The target is a HIT family protein from Spirochaetia.

Target sequence: MTAEYESPFTSTPAFAENLHARAIRDRFPVAPGHSLIISRRIVSRYDALHAEEKRSMWDLVDKVLDLLKEETGATDFNIGINMGPAAGQTVWHVHIHVIPRNAGDVEDPRGGVRGVIAEKQKYQDAEE

Starting binder, a 64-residue minibinder: MLTEEEFQRLIEEFKREGITFSPEEQRRMFRVIQSHLAYARAKGLPVDKELIRMLMEMQVPDPP

Backbone model:
Amino acid sequence: MTAEYESPFTSTPAFAENLHARAIRDRFPVAPGHSLIISRRIVSRYDALHAEEKRSMWDLVDKVLDLLKEETGATDFNIGINMGPAAGQTVWHVHIHVIPRNAGDVEDPRGGVRGVIAEKQKYQDAEE
Amino acid sequence: MLTEEEFQRLIEEFKREGITFSPEEQRRMFRVIQSHLAYARAKGLPVDKELIRMLMEMQVPDPP
């Protein structure tokens, strides 16, 4: 990677940050408080981060969870990373999604992140 | 790469939707889009109009 990728996240103000990571609001939130933790160094893939960068990002996730609990009252979250185009990554700057969840926001949330394969979110779909 | 003509067509589409951007925002959008397209080209990744529009909206504050 010789050309510098200009991240579309750079212009979004951070509401929290640490040594190697920034927390920003998702521009297209799926729930109130939906946030992204991004690395300061522009790199596309999670597995290309240095150990200290991963530590900073997860430390910042912990801080953001506390901030979001106070802000929204939510105590439940989905936390996930889309790494690569087959996993749905569309912005080539690694980011961790933090999505607050509230009772009733979907009819049946069971399975959680299994829903990345929508028809297999629930175990009963495997019996069909 | 995106031409200035193609970019201006996108600007006009947003304008027809009631959304305008400052000249500074437009320069930032163009720069970000070109960088994204260069990356996608180097990696053999497809880019469609919906993705380009998403990148443009990310460069401005939420609408009122």
């Amino acid at each position: 990677m010789t050309a510098e990728y200009e991240s579309p996240f750079t212009s979004t103000p951070a509401f929290a940050e640490n040594l190697h990571a920034r927390a920003i609001r998702d521009r297209f939130p799926v729930a109130p408080g939906h946030s992204l933790i991004i690395s300061r160094r522009i790199v596309s893939r999670y597995d290309a981060l240095h150990a200290e960068e991963k530590r900073s990002m997860w430390d910042l996730v912990d801080k953001v969870l506390d901030l979001l609990k106070e802000e929204t009252g939510a105590t439940d979250f989905n936390i996930g990373i889309n790494m690569g185009p087959a996993a749905g990554q569309t912005v080539w700057h690694v980011h961790i999604h933090v999505i607050p969840r509230n009772a009733g926001d979907v009819e049946d949330p069971r399975g959680g992140v299994r829903g990345v394969i929508a028809e297999k979110q629930k175990y009963q779909d495997a019996e069909e | 790469m995106l031409t200035e003509e193609e970019f201006q067509r996108l600007i006009e589409e947003f304008k027809r939707e009631g959304i305008t951007f400052s000249p500074e925002e437009q320069r930032r959008m163009f720069r970000v889009i070109q960088s994204h397209l260069a990356y996608a080209r180097a990696k053999g990744l497809p880019v469609d109009k919906e993705l380009i529009r998403m990148l443009m909206e990310m460069q401005v504050p939420d609408p009122p």

Nobody has measured how tightly any of these designs bind; the structures and the rankings alike are computed predictions.

## Mutant 1: R31W and S35R

Both mutations fall on the binder's second helix, facing the same target residue. Arg31 forms a salt bridge with the target's Glu6, and Ser35 hydrogen-bonds to the backbone of Glu6. What happens if Arg31 becomes tryptophan while Ser35 becomes arginine, so that the positive charge moves along the helix?

The mutant ranks far worse, and the starting design remains the working design. The model finds no reliable placement for either new side chain, so there are no new contacts to read. A likely reason is that Trp31 cannot supply the charge that pairs with Glu6, and Arg35 does not make up for it. The two mutations came together, so their shares cannot be separated.

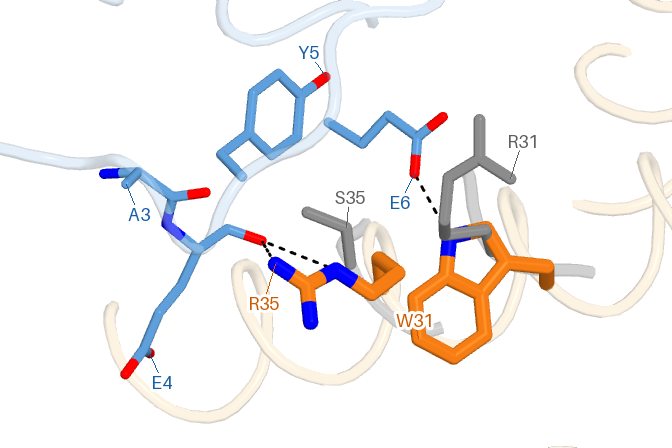
Close-up of R31W and S35R with target residues Ala3, Glu4, Tyr5 and Glu6; the old side chains are gray, the new ones orange and the target's residues blue. Each close-up shows one of several predicted models, with close polar atoms joined by dashes; a bond that most other predictions lack is treated as absent in the text.

## Mutant 2: E57N and D62Y

Now the other end of the interface. Glu57, on the third helix, rests against the target's Phe28, and its backbone hydrogen-bonds to the target's Arg27. Asp62, in the tail after that helix, forms a salt bridge with Arg27. Can asparagine at 57 and tyrosine at 62 do as well?

This pair ranks worse and is set aside. Asn57 still touches Phe28, but the backbone hydrogen bond to Arg27 is gone. Tyr62 lies against Arg25 and Arg27 of the target. Both mutations remove a negative charge close to Arg27, which may contribute, though the pair cannot say which one matters more.

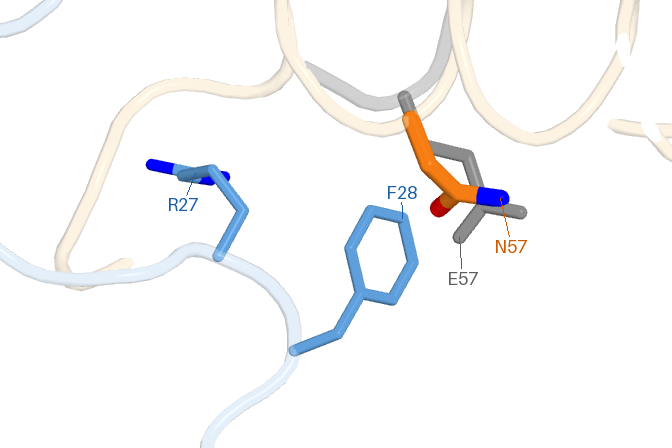
Close-up of E57N with target residues Arg27 and Phe28.

## Mutant 3: L45K and E57Y

Leu45 sits in the loop between the second and third helices, against the target's Pro85 and Trp92. Glu57 has the contacts with Arg27 and Phe28 already described. Would lysine suit the first position, and tyrosine the second?

The mutant ranks far worse, so the working design stays put. Neither new residue has a dependable modelled position. Lysine's charge is probably a poor match for a spot lined by proline and tryptophan, but Tyr57 arrived at the same time and may share the blame.

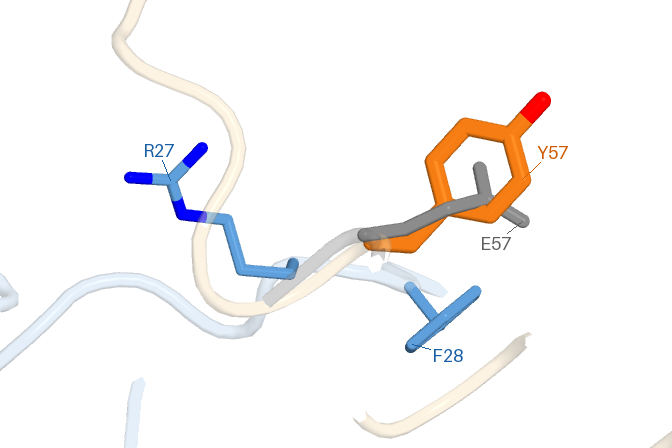
Close-up of E57Y with target residues Arg27 and Phe28.

## Mutant 4: E57S

Here Glu57 changes alone. Serine is much smaller and carries no charge. Does the design need the glutamate side chain, given that its link to Arg27 runs through the backbone?

By prediction it does: the mutant ranks worse and is not carried forward. Yet Ser57 keeps both the backbone hydrogen bond to Arg27 and the contact with Phe28, and the binder's His36 even gains a hydrogen bond to the backbone of the target's Thr90. The contacts do not explain this result.

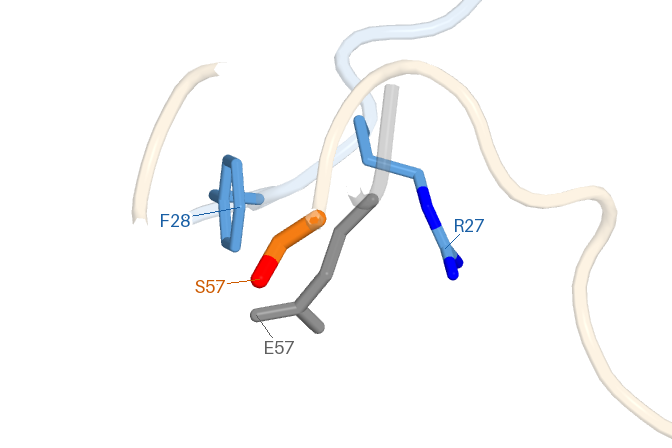
Close-up of E57S with target residues Arg27 and Phe28.

## Mutant 5: Y39L

Tyr39, on the second helix, lies against two aromatic residues of the target, Tyr5 and Trp92. Leucine is also greasy, but it has no ring and no hydroxyl. Is being greasy enough here?

The mutant ranks worse, and Tyr39 is retained. Leu39 still touches both Tyr5 and Trp92, while the backbone hydrogen bond from the binder's Val60 to Arg27 disappears. One plausible reading is that an aromatic ring suits these aromatic neighbors better than a leucine does.

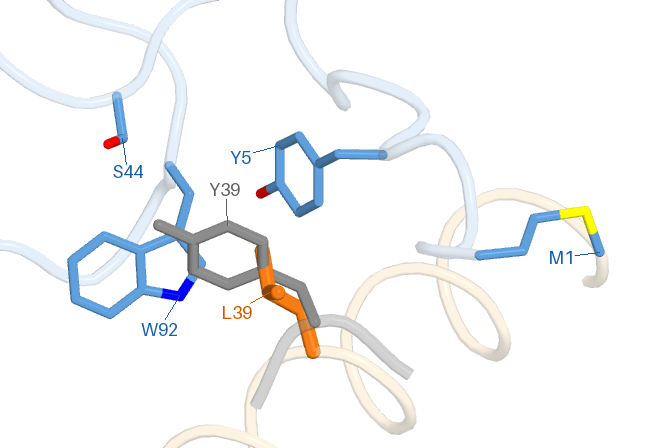
Close-up of Y39L with target residues Met1, Tyr5, Ser44 and Trp92.

## Mutant 6: H36Y

One helical turn before Tyr39 is His36, which packs against the target's Tyr5 and hydrogen-bonds with it. Tyrosine is aromatic too, and can also form hydrogen bonds. Could it stand in for histidine?

It ranks far worse, and the working design is unchanged. The model gives no trustworthy position for Tyr36, so its contacts remain unknown. Tyrosine is the larger side chain, and the space beside Tyr5 may not admit it; that is an inference from size alone.

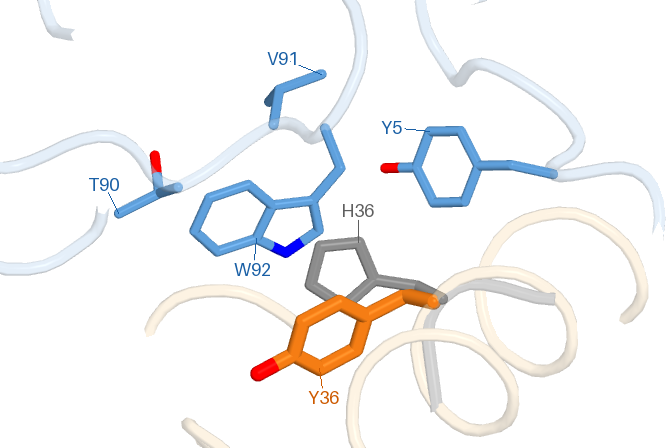
Close-up of H36Y, laid onto the earlier design's pose, with target residues Tyr5, Thr90, Val91 and Trp92.

## Mutant 7: R31F

Back to Arg31 and its salt bridge with Glu6, this time with Ser35 left alone. What if the arginine gives way to phenylalanine, a flat ring with no charge?

The drop is large: the mutant ranks far worse and goes no further. Phe31 has no settled pose in the model. Phenylalanine offers Glu6 no opposite charge, which is the likeliest reason, and this time no second mutation clouds the picture.

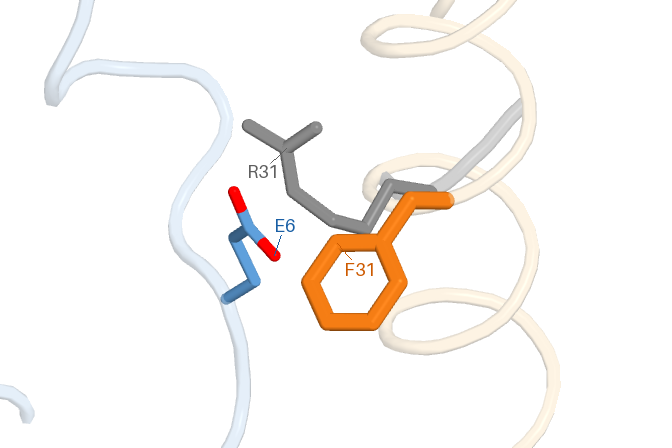
Close-up of R31F, laid onto the earlier design's pose, with target residue Glu6.

## Mutant 8: R28Q and E57D

Arg28, near the start of the second helix, touches the target's Ser11. Glutamine there would be polar but uncharged. At 57, aspartate would keep glutamate's negative charge on a shorter side chain. Does this gentler pair hold up?

The pair ranks worse, and the working design stands. Gln28 makes no lasting contact with the target, while Asp57 keeps the backbone hydrogen bond to Arg27 and the contact with Phe28. Elsewhere the binder's Gln59 loses its hydrogen bonds to Ser11 and to the backbone of Pro8, and Met58 no longer touches Phe9. Those losses may account for the lower rank, but neither mutation can be singled out.

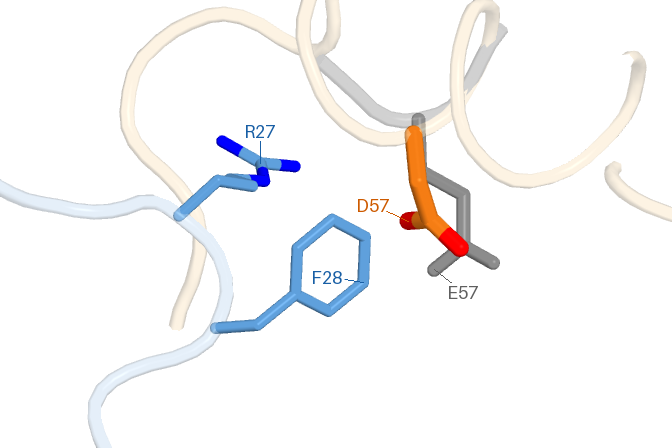
Close-up of E57D with target residues Arg27 and Phe28.

## Mutant 9: V32L

Val32 lies on the second helix between Arg31 and the positions that follow, touching Glu6 and Pro8 of the target. Leucine is just slightly larger and equally greasy. Is the extra bulk useful?

The mutant ranks worse, so valine stays. Leu32 touches Pro8 but no longer Glu6. Arg28 loses its contact with Ser11, and Gln59 its hydrogen bond to the backbone of Pro8, although Leu51 of the binder now packs against Thr90. Perhaps the larger side chain shifts its neighbors slightly.

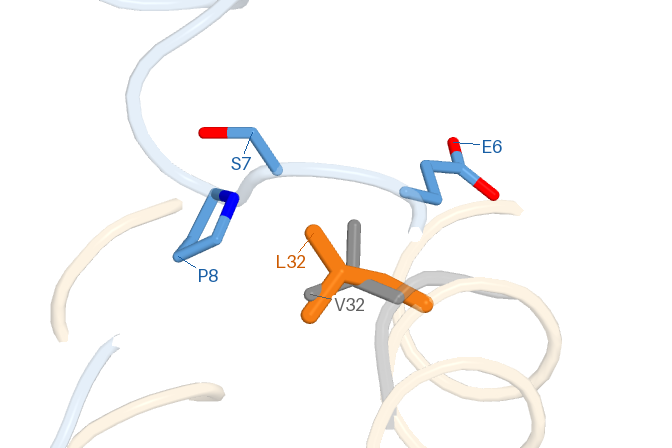
Close-up of V32L with target residues Glu6, Ser7 and Pro8.

## Mutant 10: L51K and E57H

Leu51, early in the third helix, only grazes the target's Thr90, so lysine there gives up little direct contact. Its partner mutation puts histidine at 57, in place of the glutamate beside Arg27 and Phe28. Is either change tolerated?

Together they rank worse and are dropped. Lys51 still only grazes Thr90, and His57 preserves both the backbone hydrogen bond to Arg27 and the contact with Phe28. His36 gains contact with Trp92, while Arg31 packs less closely on Glu6. These small shifts do not clearly explain the outcome.

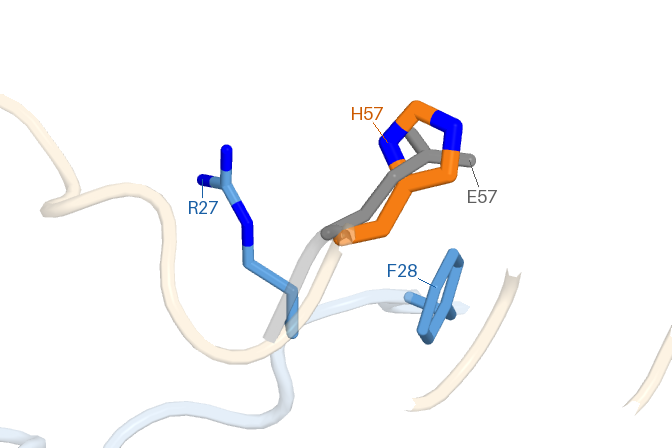
Close-up of E57H with target residues Arg27 and Phe28.

## Mutant 11: R31Y

Arg31 again, facing Glu6. Unlike phenylalanine, tyrosine carries a hydroxyl that could form a hydrogen bond with an acidic residue. Might that replace the salt bridge?

The mutant ranks far worse, and arginine keeps its place. Once more the model cannot place the new side chain with confidence. A hydroxyl is polar but not positively charged, so it is probably a weak substitute for arginine opposite Glu6.

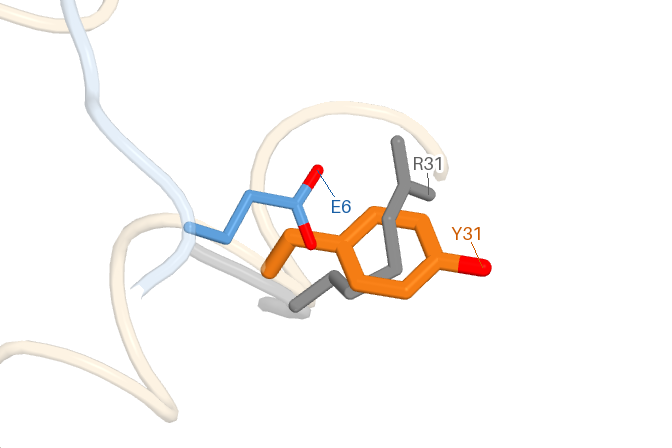
Close-up of R31Y, laid onto the earlier design's pose, with target residue Glu6.

## Mutant 12: Q59K

Near the end of the third helix, the side chain of Gln59 hydrogen-bonds to Ser11 and to the backbone of Pro8. Lysine is also polar, but longer and positively charged. Can it take over both jobs?

It ranks far worse, leaving the working design as it was. No firm pose emerges for Lys59. Glutamine's neutral amide likely suits this pair of hydrogen bonds better than a charged amine does.

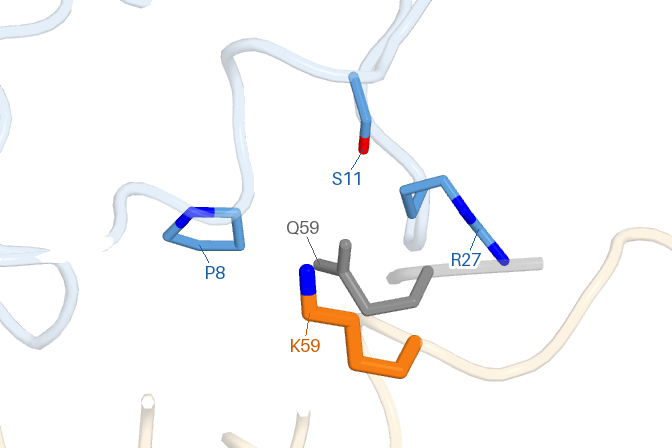
Close-up of Q59K with target residues Pro8, Ser11 and Arg27.

## Mutant 13: L51Y and M54A

Two third-helix positions change here. Leu51 grazes Thr90, and tyrosine could reach further; Met54 packs against Phe28, and alanine would shorten it sharply. Does the gain outweigh the loss?

The mutant ranks worse and is not kept. Tyr51 does pack on Thr90 and hydrogen-bonds to its backbone, and Ala54 still touches Phe28. But Tyr39 loses Tyr5, Leu55 loses Pro8, and Ser35 trades Glu6 for Tyr5, while His36 picks up Pro8. Less greasy surface at 54 may be part of the cause, though the pairing leaves that open.

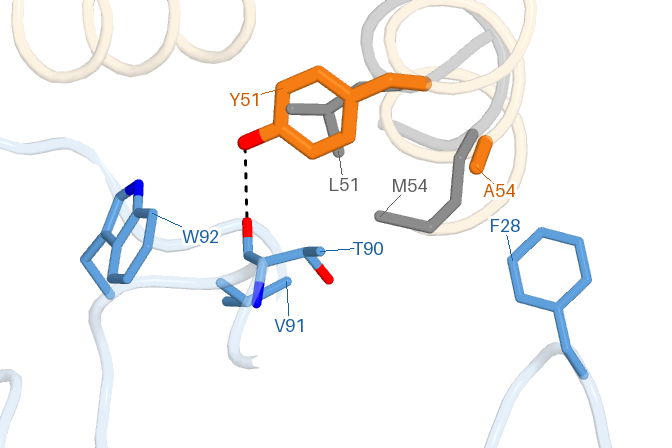
Close-up of L51Y and M54A with target residues Phe28, Thr90, Val91 and Trp92.

## Mutant 14: D62A

Asp62, in the tail, holds a salt bridge with Arg27. Alanine removes the charge and most of the side chain. What does the design lose with it?

Nothing, by this prediction: the mutant ranks better and becomes the working design. Ala62 still touches Arg27, though the salt bridge is gone. The contacts do not show where the improvement comes from; they suggest only that this particular charge pair is dispensable.

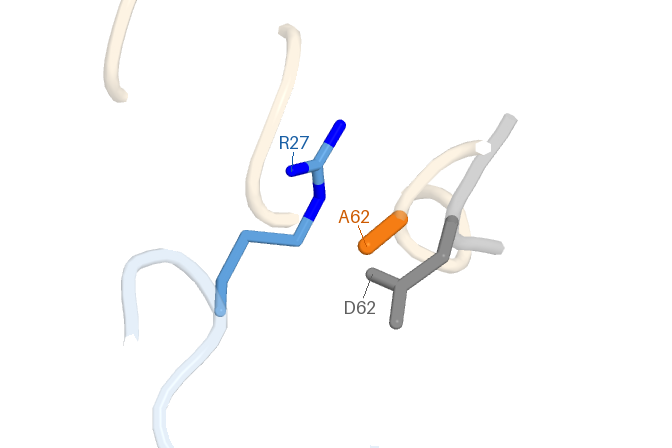
Close-up of D62A with target residue Arg27.

## Mutant 15: A42E and L55Y

The working design now carries Ala62. Ala42, at the end of the second helix, has no steady contact with the target. Leu55, on the third helix, packs against Pro8. How do glutamate at 42 and tyrosine at 55 fare together?

The pair ranks far worse, so both are discarded. Glu42 finds no steady partner on the target. Tyr55 hydrogen-bonds to the backbone of Thr90 but gives up Pro8, and Tyr39 loses a hydrogen bond with Ser44. The contacts do not account for so large a fall, or show which mutation drives it.

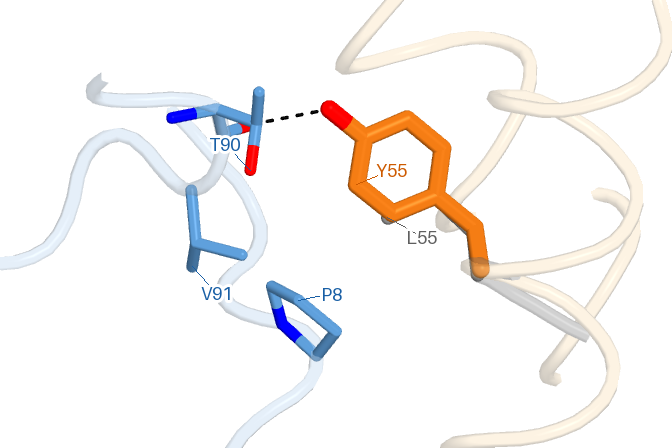
Close-up of L55Y with target residues Pro8, Thr90 and Val91.

## Mutant 16: R28L and L55Y

Tyrosine at 55 returns, now beside a different partner: Arg28, which touches Ser11, becomes leucine. Leu55 again starts from its contact with Pro8. Does the company a mutation keep change its fate?

This pair ranks better and becomes the new working design. Leu28 still touches Ser11. Tyr55 packs on Pro8 and Val91 and hydrogen-bonds to the backbone of Thr90. His36 gains Ser7, Pro8 and the backbone of Trp92 but loses its hydrogen bond with Tyr5, and Val32 lets go of Glu6 and Pro8. Tyr55's wider contact may help, but R28L was never tried alone.

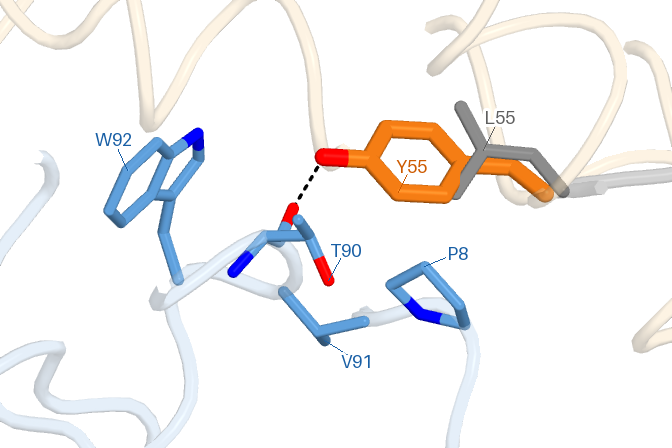
Close-up of L55Y with target residues Pro8, Thr90, Val91 and Trp92.

## Mutant 17: L45Q

In the current working design, Leu45 packs against Trp92 from its loop. Glutamine is similar in size but polar, and uncharged, unlike the lysine tried there before. Is that mild enough?

It ranks far worse, and Leu45 stays. The model has no confident position for Gln45. The likely cause is polarity: an amide is a poorer companion for tryptophan's greasy surface than leucine is.

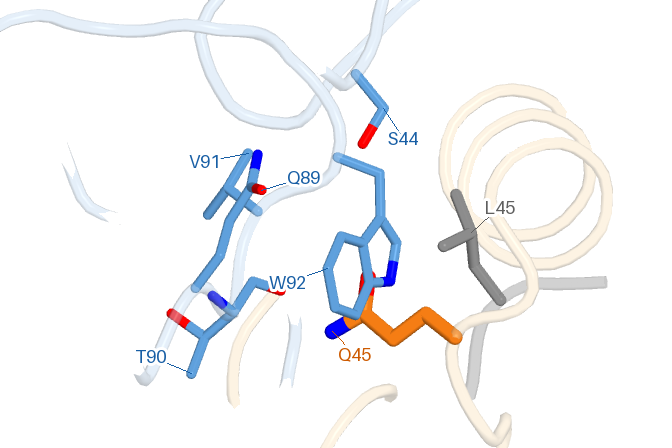
Close-up of L45Q, laid onto the earlier design's pose, with target residues Ser44, Gln89, Thr90, Val91 and Trp92.

## What this target wants from a binder

The best design overall is the one carrying R28L, L55Y and D62A, which ranks far better than the start.

Final binder: MLTEEEFQRLIEEFKREGITFSPEEQRLMFRVIQSHLAYARAKGLPVDKELIRMYMEMQVPAPP

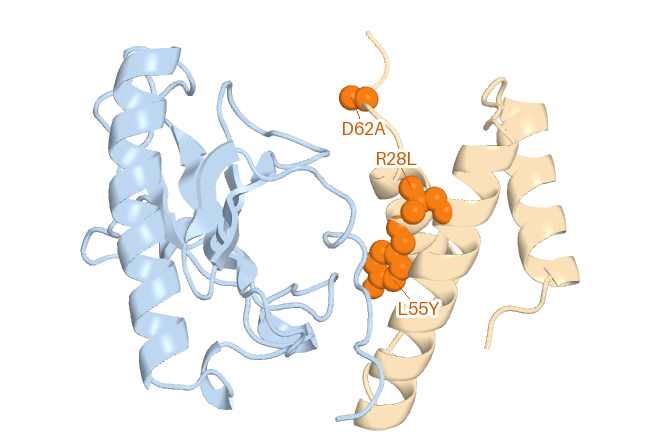
The whole final complex, with the target pale blue, the binder pale orange and the side chains that differ from the start shown as orange spheres.

The predictions favor a positive charge at 31, opposite the target's Glu6: all three aromatic replacements rank far worse, two of them as single mutations. Ser35 hydrogen-bonds to the backbone of Glu6, but was tested only alongside a change at 31.

Around Tyr5 and Trp92, they favor histidine at 36, tyrosine at 39 and a greasy residue at 45. Polar replacements at 45 are best avoided; glutamine fails alone, lysine in a pair. Valine is preferred over leucine at 32.

On the third helix, Gln59 should stay neutral and able to hydrogen-bond near Pro8. Met58 touches Pro8, Phe9, Arg27, Phe28 and Val91, though no mutation tests it. Tyrosine at 55 looks useful, but it ranks better only with R28L and far worse with A42E. Glutamate at 57 outranks all five replacements; only serine was tried alone, and the contacts leave the reason open. Changes at 51 and 54 came only in pairs that rank worse, so their separate effects are unknown.

At 62, alanine outranks aspartate, so an extra salt bridge is not automatically a gain. The broader lesson is to match charge at Glu6, keep greasy contact at Trp92, and judge paired mutations as pairs.